Mutating a nanobody against the PLEKHM2 RUN domain

The target was the RUN domain of human Pleckstrin homology domain-containing family M member 2 (PLEKHM2).

Target sequence: RNHDKVLQRLCEHLDHALLYGLQDLSSGYWVLVVHFTRREAIKQIEVLQHVATNLGRSRAWLYLALNENSLESYLRLFQENLGLLHKYYVKNALVCSHDHLTLFLTLVSGLEFIRFELDLDAP

Starting nanobody, numbered sequentially along the chain: QLQLVETGGGLVKPGGSLRLSCVVSGFTVSNYIMAWVRQAPGKELEWVSTIIGFLGATYYEDSVRGRFTISTDNAKNTLYLQMSSLKPEDTAVYYCARNAFGKDQEALRRAPWGQGTQVTVSS

Here is the predicted structure of the unmutated complex.
């Protein structure tokens, strides 16, 4: 399906934006987003059969947030919690810059009518 | 007030080239998901290409990949579609759209559009 491939490439670009500036790239942003993520969703991601790394869990989390149309809400929590973000990100990371995070929020709000049906359990 | 104005369409022979322009007022094109969509007579809306200037990302429907190039000129706040190697099946009204991505018909219909520009590819 053509739109699935194109949405996958979009998801890769979103993933890279969230990965940019992490202090420990191999852990991904999973270690941050668990602080904001409801318990049921954390459990759902932790039991995925084909996702074995925190980098993979970061991608699974992003897919879930897109499927649930909740990514914008999470990015607003990032804005409100920069002190916590600095624990995991260098200060010039995309998500830690007010201007870049505002642009990222603007982009993500534009996705609100796109229906994502992403497979969280992709290796 | 949002305004998107498409120009540059016309009649062209197969194998020919055209450049479509979309002059935008009311928002900055590089901060948003910007797209070209097209509609041939009697057909559904078809997503053609998307650019997300903030991410440095471009996306193309498979049938146009390698033949069409989407770009922006931020100084002129203008979105472009450079079309080459045109085929009769590219005949359509082409629309500039904000927040359009992929084949989801509801998302395509909700995006802000201009009035469109006709491209006719005929021998």
């Amino acid at each position: 399906r053509n739109h699935d491939k194109v949405l996958q490439r979009l998801c890769e670009h979103l993933d890279h934006a969230l990965l940019y500036g992490l202090q420990d790239l191999s852990s991904g942003y999973w270690v941050l987003v668990v602080h904001f993520t409801r318990r049921e969703a954390i459990k759902q991601i932790e039991v995925l059969q084909h996702v074995a790394t925190n980098l993979g869990r970061s991608r699974a989390w992003l897919y879930l947030a897109l499927n649930e149309n909740s990514l914008e809400s999470y990015l607003r929590l990032f804005q409100e919690n920069l002190g916590l973000l600095h624990k995991y990100y260098v200060k010039n990371a995309l998500v830690c810059s007010h201007d870049h995070l505002t642009l990222f929020l603007t982009l993500v709000s534009g996705l609100e009518f796109i229906r994502f049906e992403l497979d969280l359990d992709a290796p | 007030q949002l305004q998107l104005v498409e120009t540059g369409g016309g009649l062209v022979k197969p194998g020919g080239s055209l450049r479509l322009s979309c002059v935008v007022s009311g928002f900055t094109v590089s901060n948003y998901i910007m797209a070209w969509v097209r509609q041939a007579p009697g057909k559904e809306l078809e997503w053609v290409s998307t650019i997300i200037g903030f991410l440095g990302a471009t996306y193309y429907e498979d049938s146009v990949r390698g033949r069409f190039t989407i770009s922006t000129d931020n100084a002129k706040n203008t979105l472009y579609l450079q079309m080459s190697s045109l085929k009769p099946e590219d005949t359509a009204v082409y629309y500039c759209a904000r927040n359009a991505f992929g084949k989801d018909q509801e998302a395509l219909r909700r995006a802000p559009w201009g009035q469109g520009t006709q491209v006719t590819v005929s021998s």

All structures and binding outcomes here were predicted from modeled complexes, not measured.

Trial 1 made Tyr59→Thr in the binder's CDR2, and predicted binding was weaker. The tyrosine had rested against target Val6, Arg9, Leu10 and His13 and hydrogen-bonded to His13. Threonine probably could not span that helical surface, although the mutant gave no reliable pose to inspect. The starting design remained the current lead.

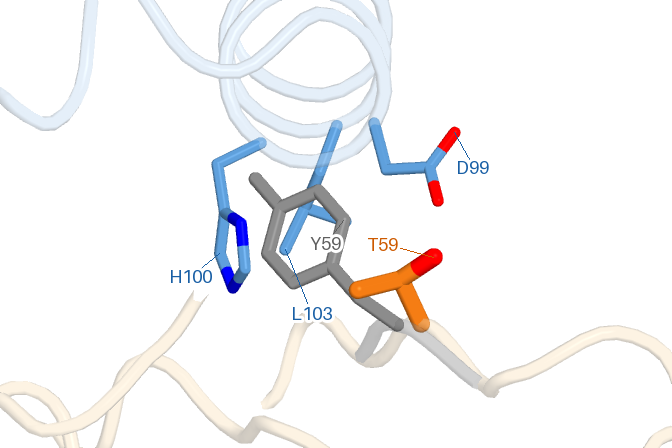
Tyr59→Thr, with the old binder overlaid on the new pose, the old side chain gray, the new one orange, and target Asp99, His100 and Leu103 blue. These views use one predicted model apiece and draw its polar contacts as dashes; some don't hold up in repeat predictions, and the text doesn't count them.

In trial 2, Asp104→Ser in CDR3 was predicted to diminish binding. The aspartate had only grazed target Phe113 and Arg115. Losing a negative charge near the arginine may have mattered, but the mutant's placement was too uncertain to tell.

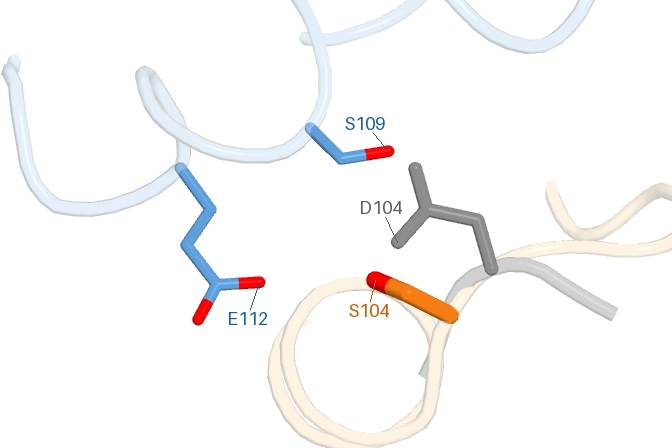
Asp104→Ser, with the old binder overlaid on the new pose, beside target Ser109 and Glu112.

Trial 3 tried Ile33→Val in CDR1, with a negative predicted effect. Isoleucine had leaned on target Leu111. No dependable pose emerged for valine, which is a carbon smaller and may have left this hydrophobic spot underfilled.

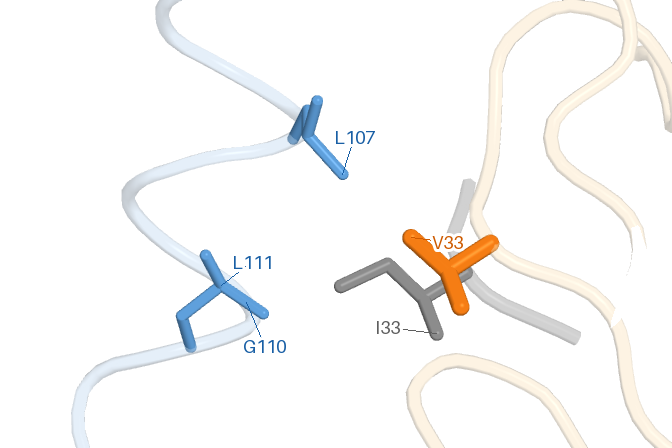
Ile33→Val with target Leu107, Gly110 and Leu111.

Trial 4 combined Phe54→Leu and Ala57→Val in CDR2 with Asp104→Ser, and predicted binding weakened. Binder Phe54 had contacted target Leu94, His100, Leu103 and Phe104, while Ala57 had met target His13. The new complex could not be modeled with confidence. Since Asp104→Ser had been unfavorable alone, the result said little about the other two mutations.

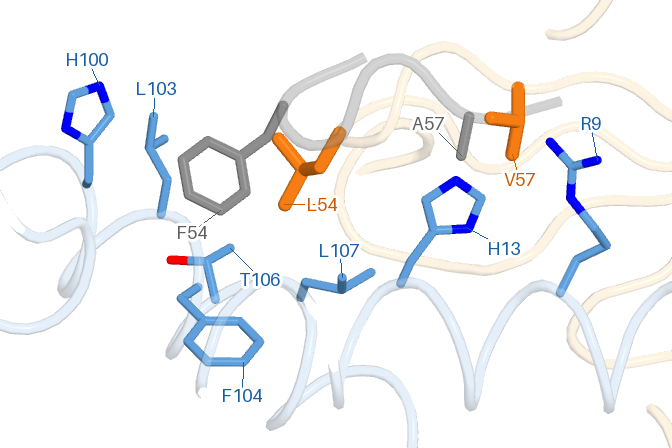
Phe54→Leu and Ala57→Val with target residues including His13, His100, Leu103 and Phe104.

Trial 5 combined Ile33→Leu, Phe54→Leu and, in CDR3, Lys103→Ser. Predicted binding was far stronger, and this design became the current lead. Binder Leu33 reached target Leu107 and Gly110 as well as Leu111, suggesting that moving the side chain's branch outward fitted the helix better. Binder Leu54 kept target Leu103 and Phe104 but gave up Leu94 and His100. Where the lysine had only brushed target Asn2 and His3, serine hydrogen-bonded to His3 through both backbone and side chain. This trial alone could not divide the credit.

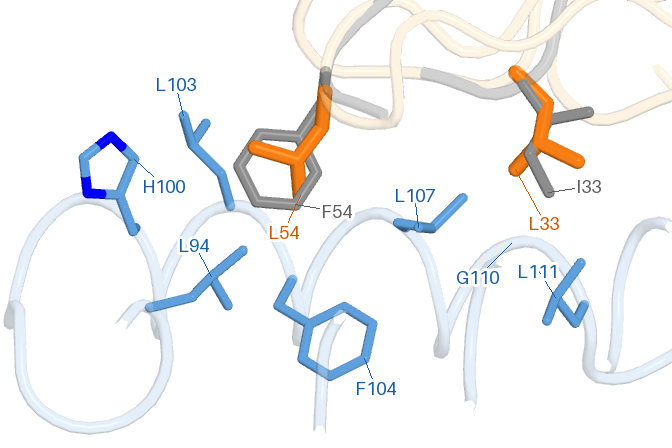
Phe54→Leu and Ile33→Leu with target residues including Leu103, Phe104, Leu107 and Leu111.

For trial 6, Ala107→Gly in CDR3, the predicted effect was negative. Either residue made only marginal contact with target Phe113. Elsewhere, binder Leu33 left target Leu111, and binder Thr58 and Ser103 lost backbone hydrogen bonds to target Arg9 and His3, respectively, although binder Glu61 gained a hydrogen bond to target Asn2. Glycine's flexibility may have unsettled the loop and shifted the pose.

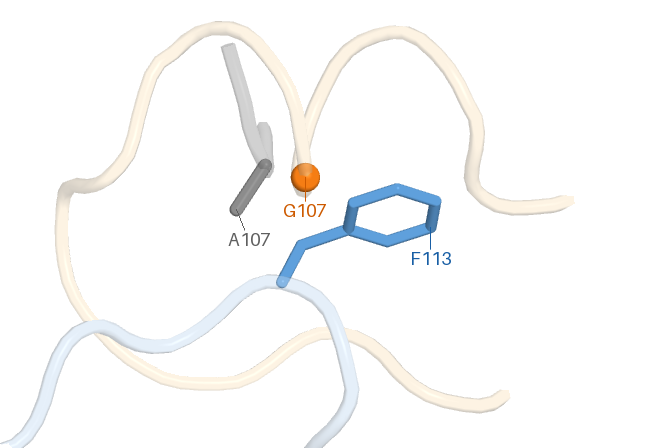
Ala107→Gly with target Phe113.

Trial 7 introduced Leu54→Ile, Ser103→Lys and Gln105→Pro, which together were predicted to diminish binding. Isoleucine added contact with target Leu94, but lysine lost the hydrogen bonds to target His3. Binder Leu33 also parted from target Leu111, and binder Asp62 from target Asn2. CDR3 position 105 had no lasting contact in either form, so any effect of proline was probably on loop shape.

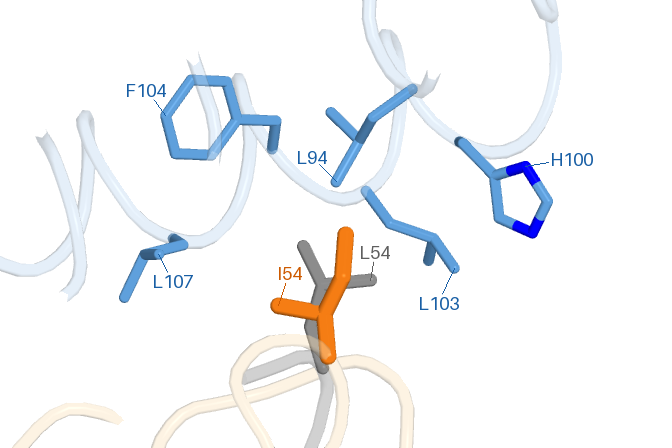
Leu54→Ile with target residues including Leu94, Leu103 and Phe104.

Trial 8 made Ser103→Lys alone, and predicted binding was essentially unchanged, so serine stayed. The hydrogen bonds to target His3 gave way to glancing contact with Asn2 and His3, while binder Arg65 gained a hydrogen bond to target Asn2. Serine's bonds thus appeared dispensable, pointing to Leu33, Leu54 or both as the source of the gain in trial 5.

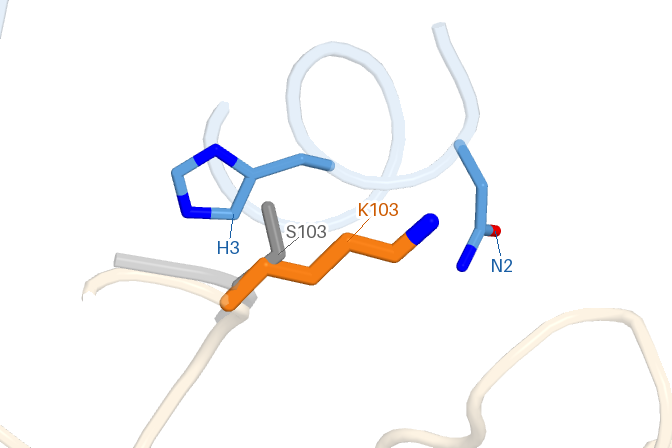
Ser103→Lys with target Asn2 and His3.

Trial 9 brought together Leu33→Phe, Gly53→Leu in CDR2 and Ala107→Gly, giving weaker predicted binding. Phenylalanine kept leucine's contacts and extended to target Ile114, and binder Asp62 gained a salt bridge to target Lys5. Binder Leu53 found no steady partner, and Gly107 only skimmed target Phe113. These contacts did not explain the decline, though Ala107→Gly had already been unfavorable alone.

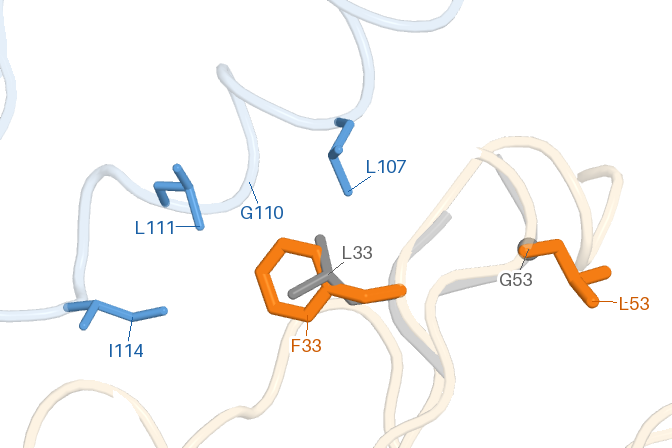
Leu33→Phe and Gly53→Leu with target Leu107, Gly110, Leu111 and Ile114.

With Asn31→Asp, Leu33→Val and Ser103→Lys in trial 10, predicted binding was far weaker. Asp31 in CDR1 still lay against target Leu103, placing a charge beside a hydrophobic side chain. Valine hardly reached target Leu107 and Leu111, and lysine lost the bonds to target His3. A salt bridge formed between binder Asp104 and target Arg1, but binder Thr58 lost its bond to target Arg9. As Ser103→Lys had been neutral alone, the CDR1 mutations were the likelier causes.

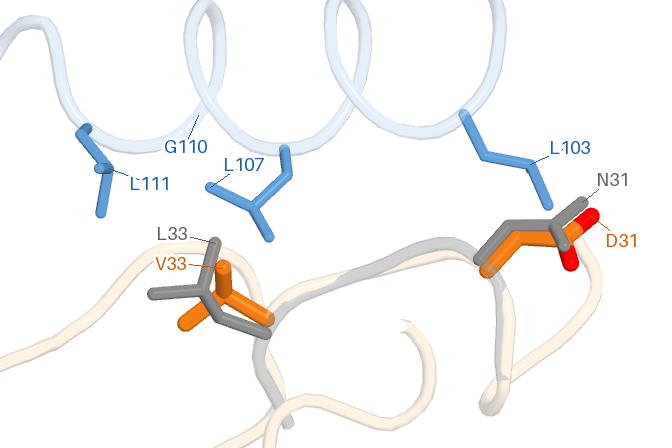
Leu33→Val and Asn31→Asp with target Leu103, Leu107, Gly110 and Leu111.

Trial 11 joined Leu55→Tyr in CDR2 with Asn99→Tyr and Phe101→Ile in CDR3, and the predicted effect was negative. Binder Tyr55 kept target Leu107 and added Phe104. Position 99, previously against only target Gly110, spread over Leu107, Leu111, Phe113 and Ile114 too and hydrogen-bonded to the Leu107 backbone. However, binder Ile101 lost target Leu7 and Leu10, and binder Leu33 lost target Leu107 and Leu111. The bulky tyrosines may have won their contacts by displacing CDR1.

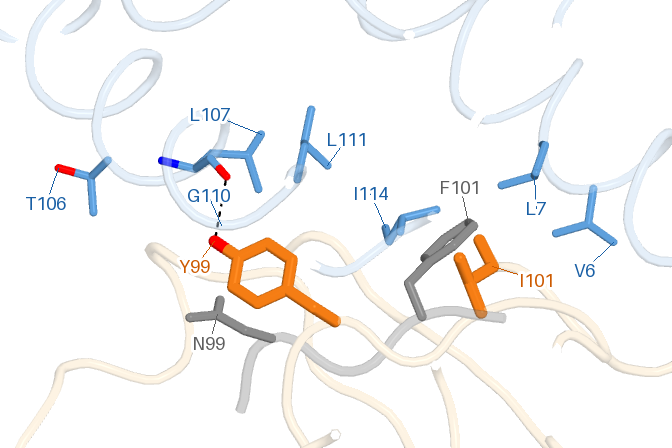
Phe101→Ile and Asn99→Tyr with target residues including Val6, Leu7, Leu107, Gly110 and Ile114.

In trial 12, Gly53→Glu was predicted to boost binding and entered the current lead. Neither residue held a steady contact with the target, so the contacts offered no explanation. An effect on CDR2 conformation or longer-range electrostatics was possible.

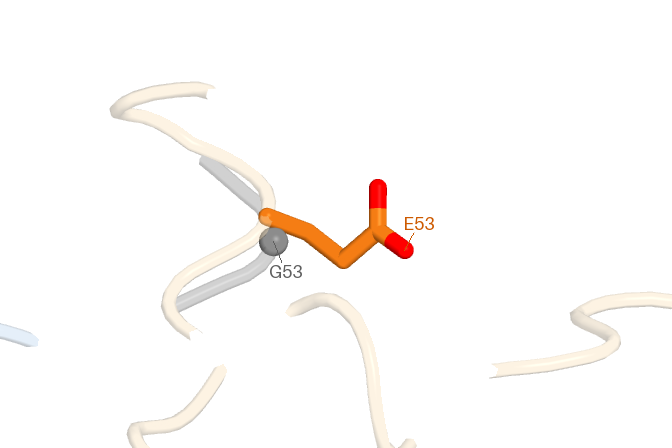
Gly53→Glu, with no target residue close enough to be drawn.

Trial 13 made Leu33→Ile, Ser103→Lys and Gln105→Pro, and predicted binding fell. Isoleucine held target Leu107 and Leu111 but lost Gly110. Position 103 only brushed target His3 before and after, and position 105 still had no stable partner. Binder Ala107 slipped off target Phe113, while binder Leu54 gained target Leu94 and Leu107. Isoleucine's shape, proline's backbone constraint or both could have been responsible.

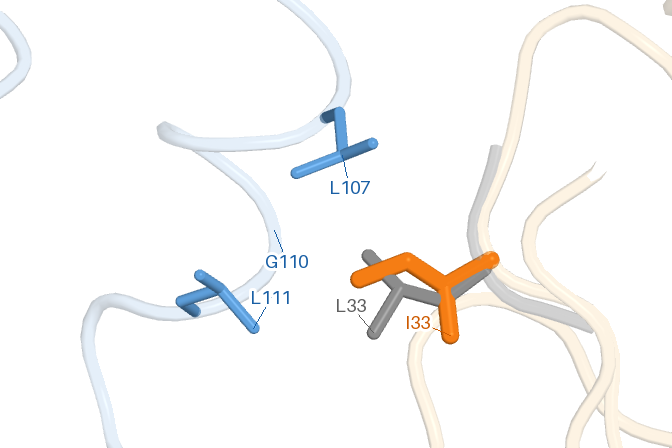
Leu33→Ile with target Leu107, Gly110 and Leu111.

Trial 14 paired Leu54→Ile with Ser103→Lys and was predicted to diminish binding. Isoleucine kept target Leu103 but traded Phe104 for Leu107. Lysine settled against target His3, and binder Asp104 gained a salt bridge to target Arg115. Given lysine's earlier neutrality, isoleucine was the likelier cause. It had kept Phe104 in trial 7, so its branching near the backbone may have mattered more than that lost contact.

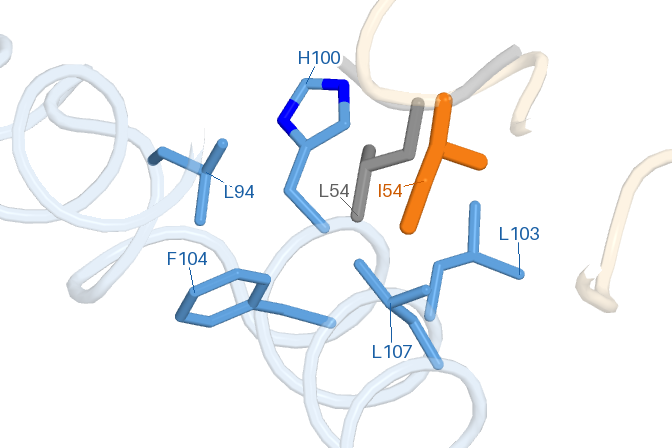
Leu54→Ile with target residues including Leu103, Phe104 and Leu107.

Trial 15 paired Leu33→Met with Phe101→Leu. The predicted effect was positive, and both joined the current lead. Methionine retained target Leu107 and Leu111 without Gly110, while binder Leu101 retained target Val6 and Leu10 without Leu7 or Ile114. Flexible methionine and the smaller leucine may have sat more comfortably against the helices despite touching less, but neither was tested alone.

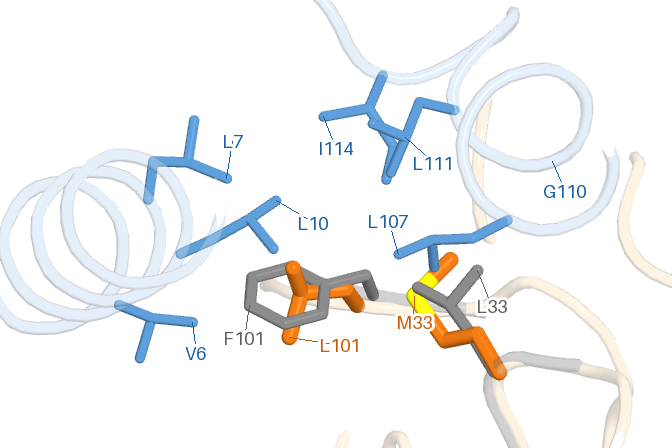
Phe101→Leu and Leu33→Met with target residues including Val6, Leu10, Leu107 and Leu111.

Trial 16 introduced Asn31→Ile, Gly102→Leu and Ser103→Gln, and predicted binding dropped sharply. Binder Ile31 kept target Leu103 and added Thr106. In CDR3, Leu102 pressed against target His3, Val6 and Leu7, where glycine had only grazed His3, and Gln103 lost the backbone hydrogen bond to His3. Meanwhile, binder Met33, Leu101 and Ala107 lost target Leu107, Leu10 and Phe113, respectively. Added bulk at the edges may have pried the central contacts apart.

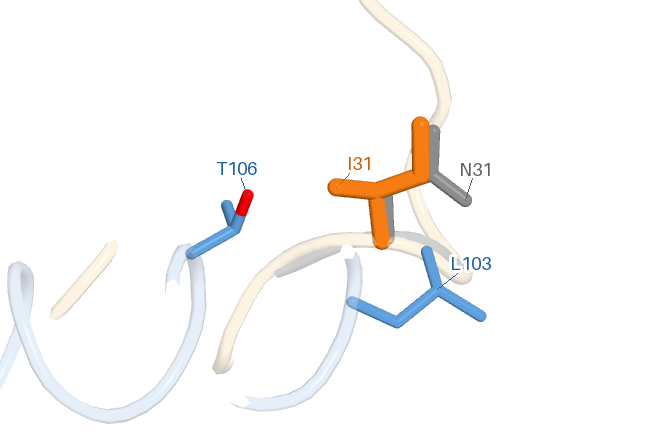
Asn31→Ile with target Leu103 and Thr106.

The best design came from trial 15 and carried Ile33→Met, Gly53→Glu, Phe54→Leu, Phe101→Leu and Lys103→Ser. Its interface was modeled with confidence, and its predicted binding was far stronger than that of the starting nanobody.

Final sequence: QLQLVETGGGLVKPGGSLRLSCVVSGFTVSNYMMAWVRQAPGKELEWVSTIIELLGATYYEDSVRGRFTISTDNAKNTLYLQMSSLKPEDTAVYYCARNALGSDQEALRRAPWGQGTQVTVSS

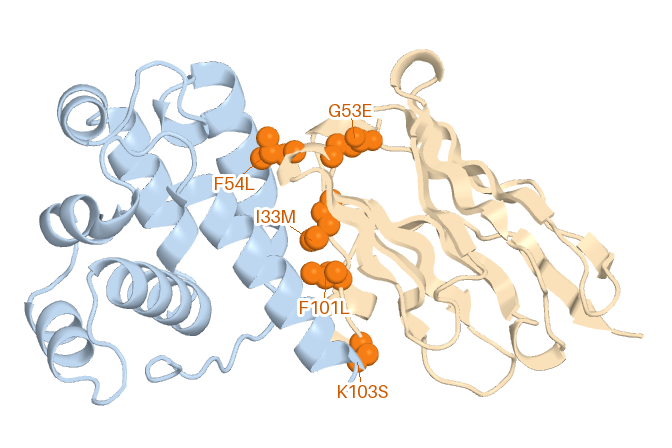
The whole final complex, with the target pale blue, the binder pale orange and side chains that differ from the start as orange spheres.

Overall, the predictions favored medium-sized hydrophobic side chains against this target's leucine-rich helices. That meant methionine or leucine at binder position 33 against target Leu107 and Leu111, leucine at 54 against target Leu103 and Phe104, and, together with Met33, leucine at 101 against target Val6 and Leu10. They also favored keeping binder Tyr59, with its broad packing and hydrogen bond to target His13. Binder Glu53, Asp104 and Ala107 were preferred despite little or no direct contact, while position 103 accepted serine or lysine.

The predictions disfavored shrinking binder residues to Val33, Thr59, Ser104 or Gly107. With less certainty, because these came in combinations, they also disfavored isoleucine at 33, 54 or 101, aspartate at 31, proline at 105, and extra bulk at 31, 55, 99 or 102. Preserving the central hydrophobic fit appeared to matter more than adding contacts around it.